# Side-chain preferences of a nanobody designed against a Limnobacter DUF4878 protein

The target is a DUF4878 domain-containing protein from Limnobacter.

Target sequence: MKTHYMAVVLALGLFGCSGAPGDSDVQTALQTTLRTQVQEQMNVMSALGGKSASEAAQAMLGMPKPEDIHIEDMDVSDAQKQENGDYVVKANFTTKVGEKKEKSSAKLTLSKVNGQWKISGMEKL

Starting nanobody, numbered sequentially along the chain like the target: QVQLQESGGGLVQAGGSLRLSCAASGSTVSDAITTWYRQAPGKQREWVATMNPQGLILYASSVEGRFTLSRDNAKNTVYLQMNSLKPEDTAVYYCNLQEGLVQYWGQGTQVTVSS

Co-folded model of the target and the binder:
């Protein structure tokens, strides 16, 4: 099945949030989640010989650094509130790693933890 | 949808061998960074071995020379051959597959090494 492209036209700065995460919320949550996952991987590897050894191993394996990961051009649609208070959204965005860019589509699950949105699920579309 | 199915764990005596498998669907293991982790009760998760798409493999020093990571692209499966097993290798072993920036986890397979 082909991925559906949803065009959302935001004409006014008066669009209110209905409790659902907006484009900026989802962009920040996704970027932070991805950077954290890579950082956690580095932390686990650093138990072998410290931070420098972990960073060297990451580079040799071709793993991205947390600071090189950027999410851009986030376009969120079809927000669906779940019974537990989470939101499932469709997201179109650009993933930038260093100088390489790739357009992506995903179904994301967002949970609000301590007042911050976090990604708790991701399914490629 | 990416799914990982781990298998091959079990009970084995010290000095024995086991081969863990991580069969992937919805993704191609040769295009991903694949990692085995392990976690014993009450301990932090420990990195075991990683293979990148180019076939470069790195091992934790605790398993060096005893474990071998490999893949079979036709079966879309990653293997961890564990030889000369020690009681300290007892843990739940997890397969992780990183495709781009997205990581997928199996549910783990128990390895128990008795002395």
């Amino acid at each position: 099945m082909k991925t559906h492209y949803m065009a959302v036209v935001l004409a006014l700065g008066l669009f209110g949030c209905s409790g659902a995460p907006g484009d900026s919320d989802v962009q920040t949550a996704l970027q932070t989640t991805l950077r954290t996952q890579v950082q956690e991987q580095m932390n686990v590897m650093s138990a072998l010989g410290g931070k420098s050894a972990s960073e060297a191993a990451q580079a040799m394996l071709g793993m991205p650094k947390p600071e090189d990961i950027h999410i851009e051009d986030m376009d969120v649609s079809d927000a669906q509130k779940q019974e537990n208070g989470d939101y499932v959204v469709k997201a179109n965005f650009t993933t930038k790693v260093g100088e390489k860019k790739e357009k992506s589509s995903a179904k994301l699950t967002l949970s609000k933890v301590n007042g911050q949105w976090k990604i708790s699920g991701m399914e490629k579309l | 949808q990416v799914q990982l199915q781990e298998s091959g764990g079990g009970l084995v005596q010290a000095g024995g061998s086991l081969r863990l498998s991580c069969a992937a669907s919805g993704s191609t293991v040769s295009d991903a960074i694949t990692t085995w982790y392990r976690q014993a009760p009450g301990k932090q998760r420990e990195w075991v071995a990683t293979m990148n798409p180019q076939g470069l493999i790195l091992y934790a020093s605790s398993v060096e020379g005893r474990f071998t990571l490999s893949r079979d692209n036709a079966k879309n499966t990653v293997y961890l051959q564990m030889n000369s097993l020690k009681p300290e290798d007892t843990a739940v072993y997890y397969c992780n597959l990183q495709e781009g920036l997205v990581q997928y986890w199996g549910q783990g397979t128990q390895v128990t090494v008795s002395s």

All structures and binding outcomes described here come from computation, and none has been measured.

## The CDR3 loop

The first variant changes L to P at position 101 of the binder's CDR3, and is predicted to improve binding greatly. The leucine lies against a largely hydrophobic patch formed by target L34, P64, I69, T95 and V97. Proline keeps all of these partners except P64, which binder Q98 picks up, while binder V102 reaches target L34 and binder Q1 meets target E123. Because proline restricts the backbone, it may hold the loop in a shape that suits the patch. This variant becomes the reference, the best design so far, on which further mutations are made.

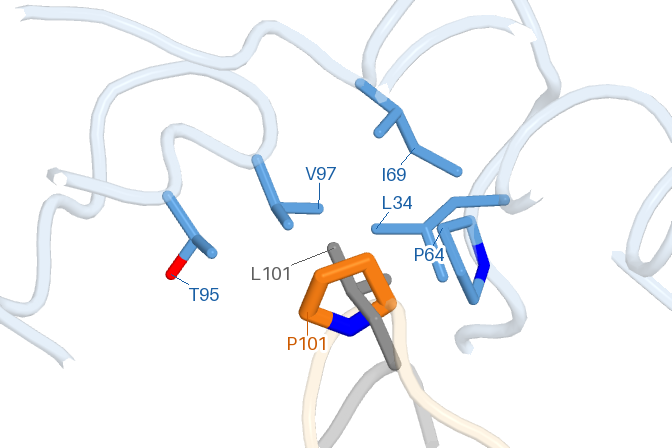
L to P at position 101 beside target L34, P64, I69, T95 and V97, with the old side chain in gray, the new one in orange and target residues in blue. Each close-up shows one of several predicted models, with close polar atoms joined by dashes; the text counts only contacts that most of the models share.

Changing N to G at position 96, at the base of CDR3, is predicted to be strongly deleterious. The asparagine only grazes target Q41, and the glycine variant cannot be placed reliably on the target. So slight a contact does not explain the loss, although glycine may make the loop too flexible.

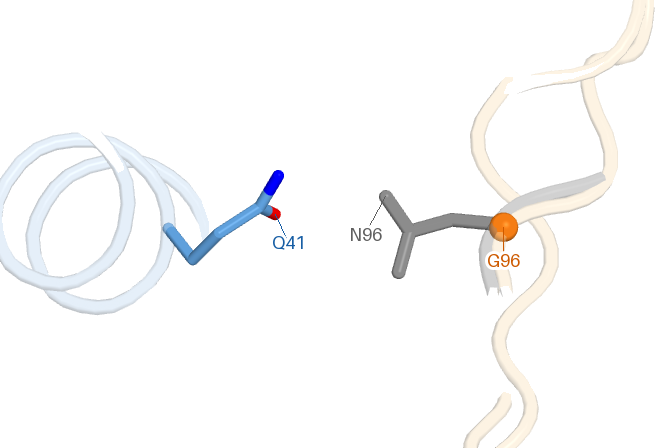
N to G at position 96 near target Q41, with the variant superimposed on the reference pose.

With Q to T at position 98, predicted affinity is much lower. Glutamine rests against target P64, whereas the shorter, branched threonine makes only a marginal contact with target Q41. Reach appears to matter here.

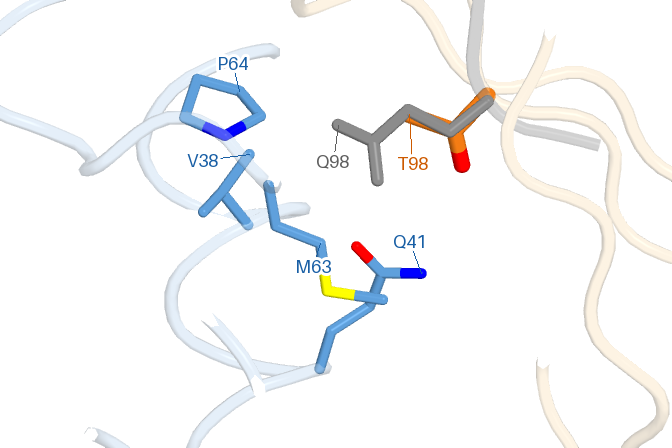
Q to T at position 98, with target V38, Q41, M63 and P64.

The mutation E to Q at position 99 is predicted to impair binding. Glutamate forms a salt bridge with target K124, and glutamine, similar in size but uncharged, finds no stable partner. The charge therefore seems useful in this reference, which retains N96, Q98 and E99.

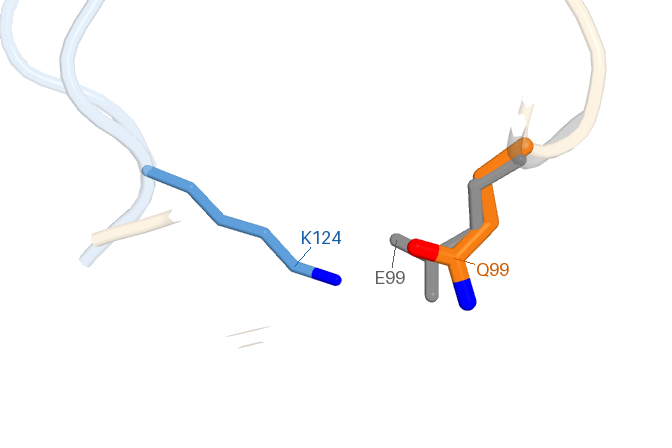
E to Q at position 99, with target K124.

## CDR2 and the hydrophobic patch under CDR3

Three mutations in and around CDR2 come together: N to D at position 52, L to W at position 56 and Y to R at position 59. The combination is predicted to impair binding severely. In the reference, N52 hydrogen-bonds to the backbone of target L61, L56 lies against target M60 and L61, and Y59 has no consistent contact. The variant yields no trustworthy pose, and the blame cannot be assigned to any one mutation.

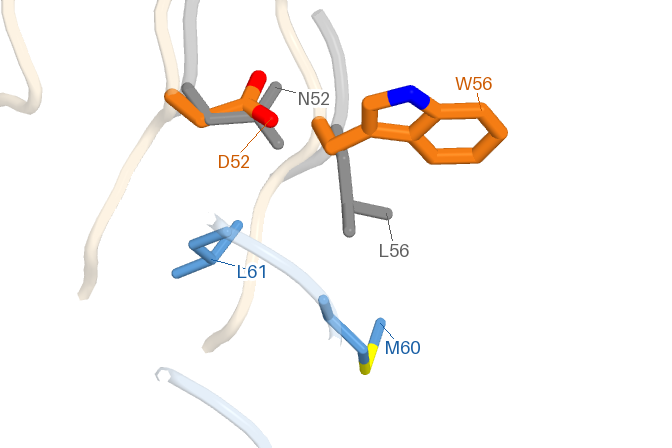
L to W at position 56 and N to D at position 52, with target M60 and L61.

Back in CDR3, P to W at position 101 gives a far lower predicted affinity. Tryptophan retains target L34 and T95, gives up I69 and V97, and extends to the strand residues F93, S104 and A106, hydrogen-bonding to S104. Meanwhile binder Q98 leaves target P64, binder V102 leaves target L34, and the E99 salt bridge breaks. The large ring seems to win its own contacts at its neighbours' expense, and proline stays.

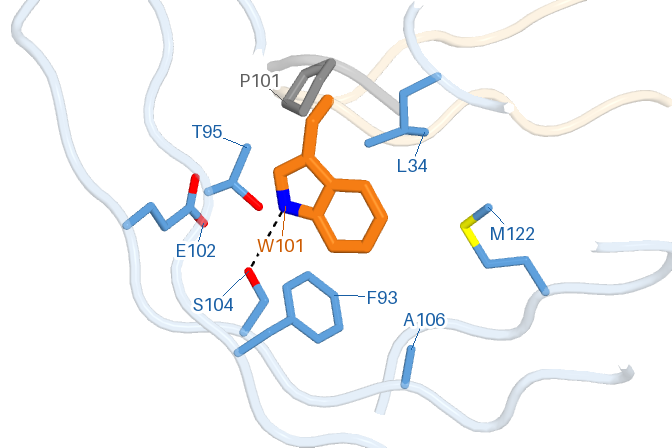
P to W at position 101, with target L34, F93, T95, S104 and A106.

## CDR1, CDR2 and the target loop around M63

The next variant combines T to K at position 28 and I to Y at position 33, both in CDR1, with V to W at position 102 in CDR3. It is predicted to be beneficial. Position 28 has no lasting contact before or after. Isoleucine 33 touches only target M63, whereas tyrosine covers L61 through P64 and hydrogen-bonds to the backbone of L61 and G62. Tryptophan 102 keeps valine's partners, target L34 and M122, and adds F93, T95 and K124. Smaller contacts are gained and lost elsewhere. Either aromatic residue could plausibly help by covering more surface, but their shares cannot be separated. All three mutations enter the reference.

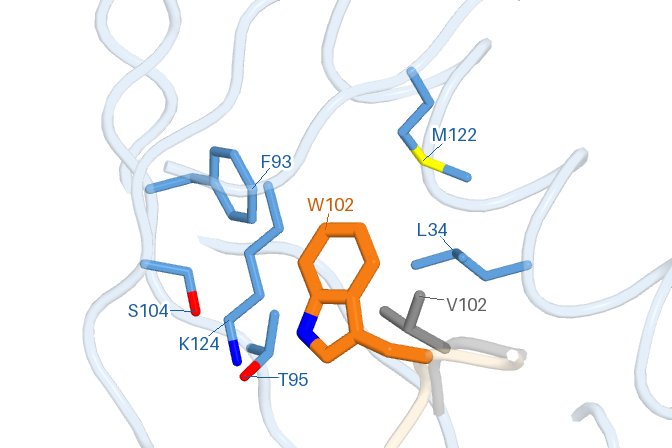
V to W at position 102, with target L34, F93, T95, M122 and K124.

Replacing N with Y at position 52 is predicted to be highly deleterious. Asparagine sits against target L61 and hydrogen-bonds to its backbone, while tyrosine lies instead on the helical residues M45 and A57. The binder shifts, separating its Y33 from target G62 and its framework Y37 from target V44. The ring is probably too bulky for the original position.

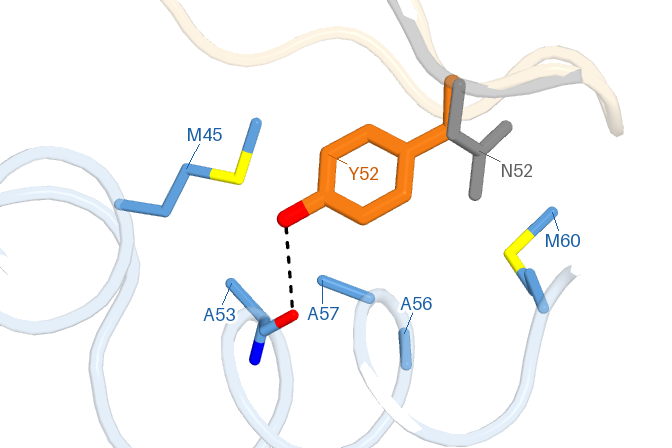
N to Y at position 52, with the reference binder superimposed on the new pose and target M45, A53, A56, A57 and M60 drawn.

Predicted affinity is much lower when Y to V at position 33, L to I at position 58 and Y to S at position 104 are made together. Valine touches only target M63 and cannot form tyrosine's hydrogen bonds. In CDR2, isoleucine keeps target A57 and L61 but loses A56, and in CDR3 serine loses a faint contact with target K124. Reduced coverage is a plausible cause, though no mutation is isolated.

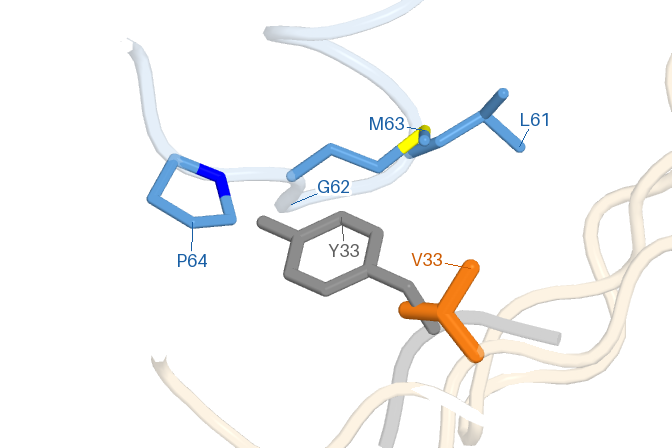
Y to V at position 33, with target L61, G62, M63 and P64.

On its own, Y to L at position 33 is predicted to be neutral. Leucine loses the backbone hydrogen bonds but still packs against target L61 and M63, and binder Q98 regains target P64. Hydrophobic contact with L61 and M63 may thus matter more than the hydrogen bonds. The reference keeps tyrosine.

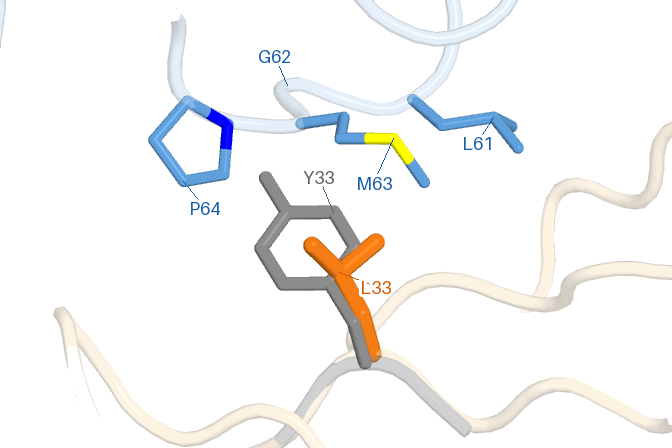
Y to L at position 33, with target L61, G62, M63 and P64.

## The CDR3 tip and the CDR2 edge

Mutating G to L at position 100 is predicted to improve binding. Glycine scarcely reaches target V97, whereas leucine settles among V38, P64, I69 and V97, probably filling a hydrophobic space. Binder P101 trades target I69 for F93, and binder W102 gains target A106. The gain comes even though binder N96 loses a hydrogen bond to target Q41 and binder E99 now lies near the like-charged target E102. L100 is carried forward.

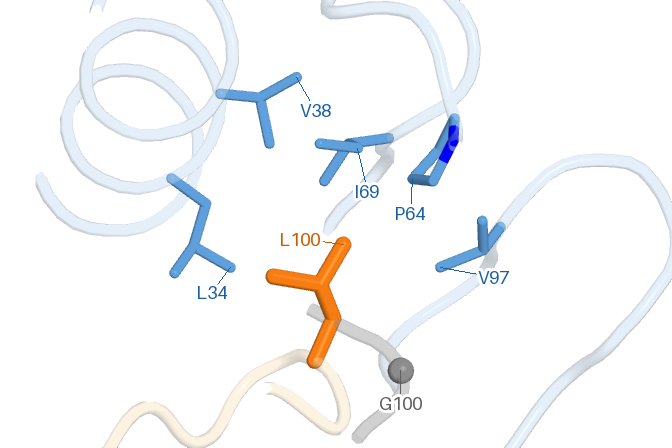
G to L at position 100, with target L34, V38, P64, I69 and V97.

In CDR2, L to A at position 56 leaves predicted affinity essentially unchanged. In this reference the leucine only brushes target M60 and L61, as does alanine, so there is little packing to lose. The mutation is not adopted.

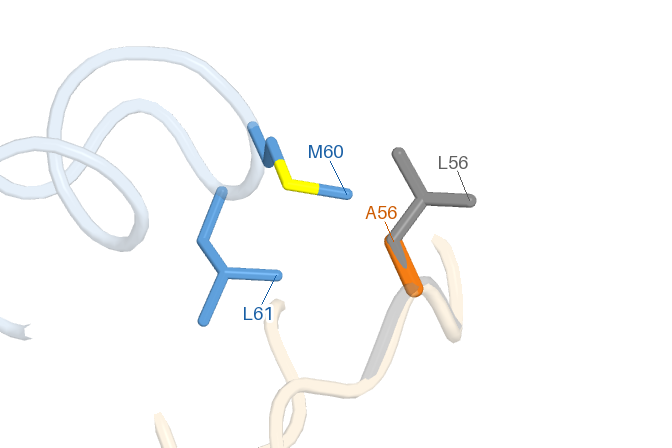
L to A at position 56, with target M60 and L61.

The mutation P to Y at position 101 is predicted to impair binding sharply. Tyrosine keeps target L34 and T95 and hydrogen-bonds to target S104, but loses F93. The pose moves and binder L100 leaves target I69. Binder E99 recovers its salt bridge with target K124, which does not compensate. As with tryptophan, a large aromatic residue seems to disturb the seating of the loop.

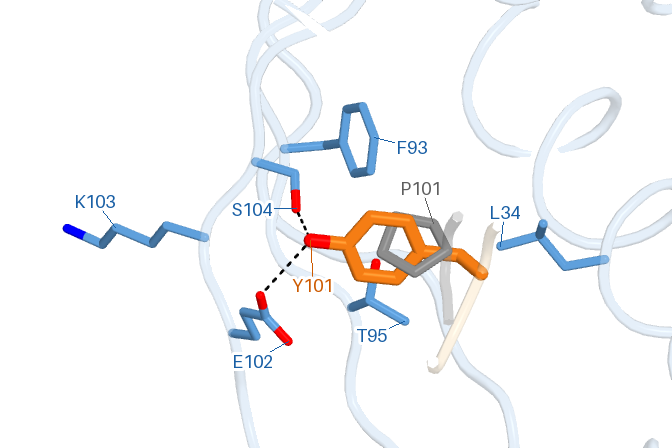
P to Y at position 101, with target L34, F93, T95, E102, K103 and S104.

Made alone, N to D at position 52 is predicted to be neutral. Aspartate loses the hydrogen bond to target L61 but still packs against that residue, and binder T50 gains target M63. Compared with tyrosine, this suggests that size matters more here than the bond. It also casts suspicion on the other two mutations in the earlier CDR2 combination, although the background differs. Asparagine is retained.

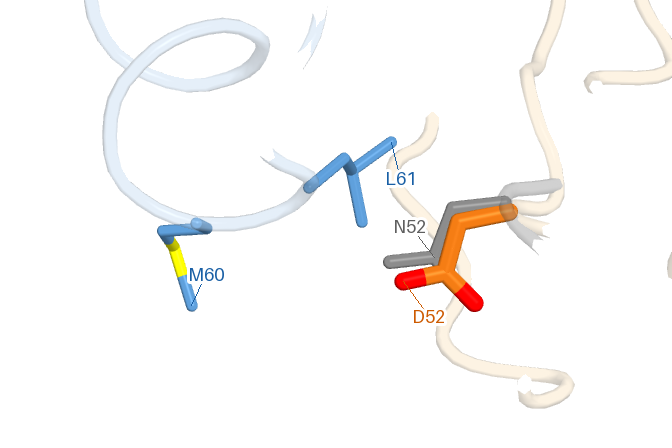
N to D at position 52, with target M60 and L61.

Predicted affinity also holds steady with L to D at position 56. Aspartate, like leucine, only skims target M60 and L61. Tolerance of a charge suggests an exposed position at the rim, and the reference is unchanged.

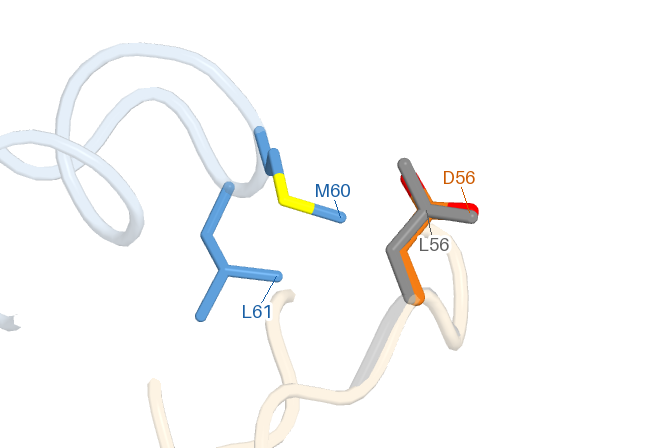
L to D at position 56, with target M60 and L61.

## Hydrophobic contacts across the three loops

A variant carrying L to I at position 56, L to F at position 100 and P to N at position 101 is predicted to be strongly deleterious. Isoleucine packs against target L61. Phenylalanine keeps target V97 but abandons V38, P64 and I69 for target T95, K100, K101 and E102, a much more polar surface. Asparagine keeps target L34 and T95 but loses F93 and lacks proline's rigidity. Since position 56 tolerates other substitutions, the CDR3 mutations are the likelier cause, but neither can be singled out.

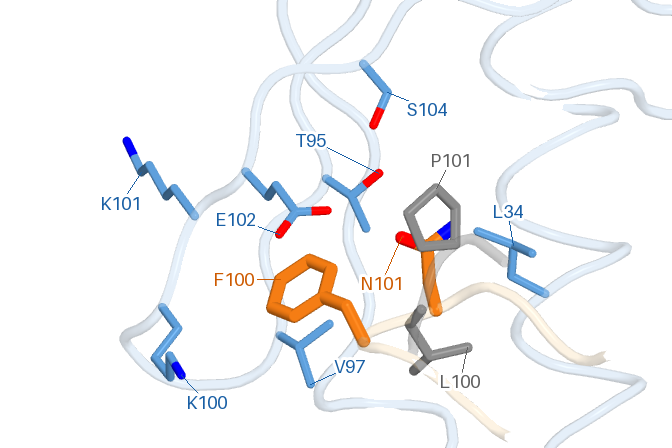
L to F at position 100 and P to N at position 101, with target L34, T95, V97, K100, K101 and E102.

With Y to R at position 33, predicted affinity is lower. Arginine still hydrogen-bonds to the backbone of target L61 and G62, but loses the bond to M63, and its packing shrinks to M63 alone. Together with the neutral leucine result, this suggests that hydrogen bonds cannot replace hydrophobic contact with L61. Tyrosine stays.

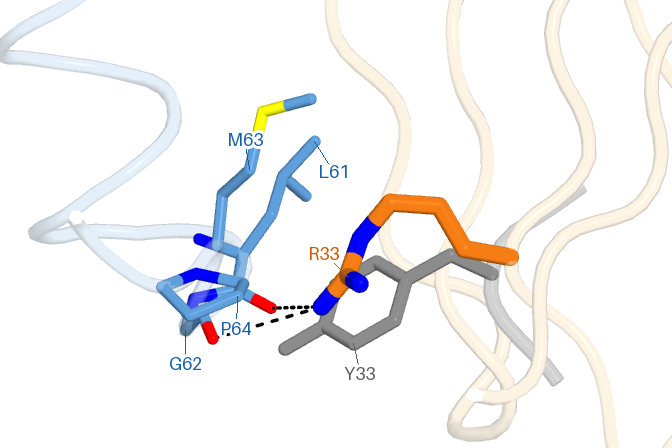
Y to R at position 33, with target L61, G62, M63 and P64.

## The resulting interface

The best design carries T to K at position 28, I to Y at position 33, G to L at position 100, L to P at position 101 and V to W at position 102. Its predicted affinity is far higher than that of the starting nanobody, and its interface is modelled with confidence.

Final sequence: QVQLQESGGGLVQAGGSLRLSCAASGSKVSDAYTTWYRQAPGKQREWVATMNPQGLILYASSVEGRFTLSRDNAKNTVYLQMNSLKPEDTAVYYCNLQELPWQYWGQGTQVTVSS

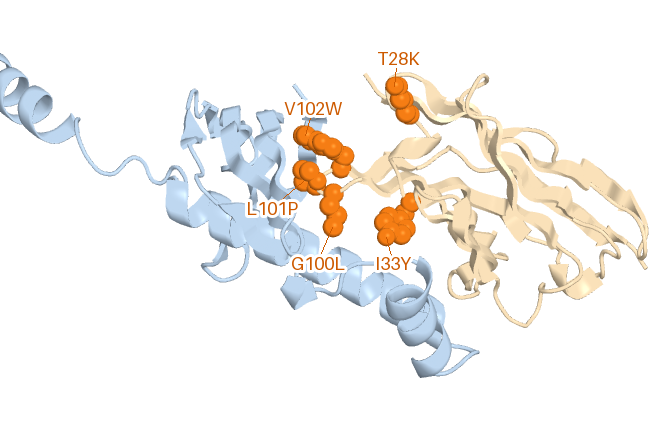
The whole final complex, with the target in pale blue, the binder in pale orange and the side chains that differ from the start as orange spheres.

The predictions favor a CDR3 tip that fits the target's hydrophobic surface closely, with leucine at position 100 against V38, P64, I69 and V97, and proline at position 101 against L34, F93 and T95. Tryptophan at position 102 lies on target S104, A106, M122 and K124, though its contribution is never isolated. Binder Q98 and Q103 hydrogen-bond to target Q41. Glutamate is favored over glutamine at position 99 while it pairs with target K124, a bridge the final design lacks.

Around target L61 and M63, the predictions favor tyrosine or leucine at position 33 and a compact asparagine or aspartate at position 52. Binder T50, L58 and the framework residues Y37, E46 and W47 supply further packing, while position 56 accepts alanine or aspartate. The predictions disfavor large aromatic residues at positions 52 and 101, arginine at 33, glycine at 96 and threonine at 98, even where such a residue makes new contacts of its own.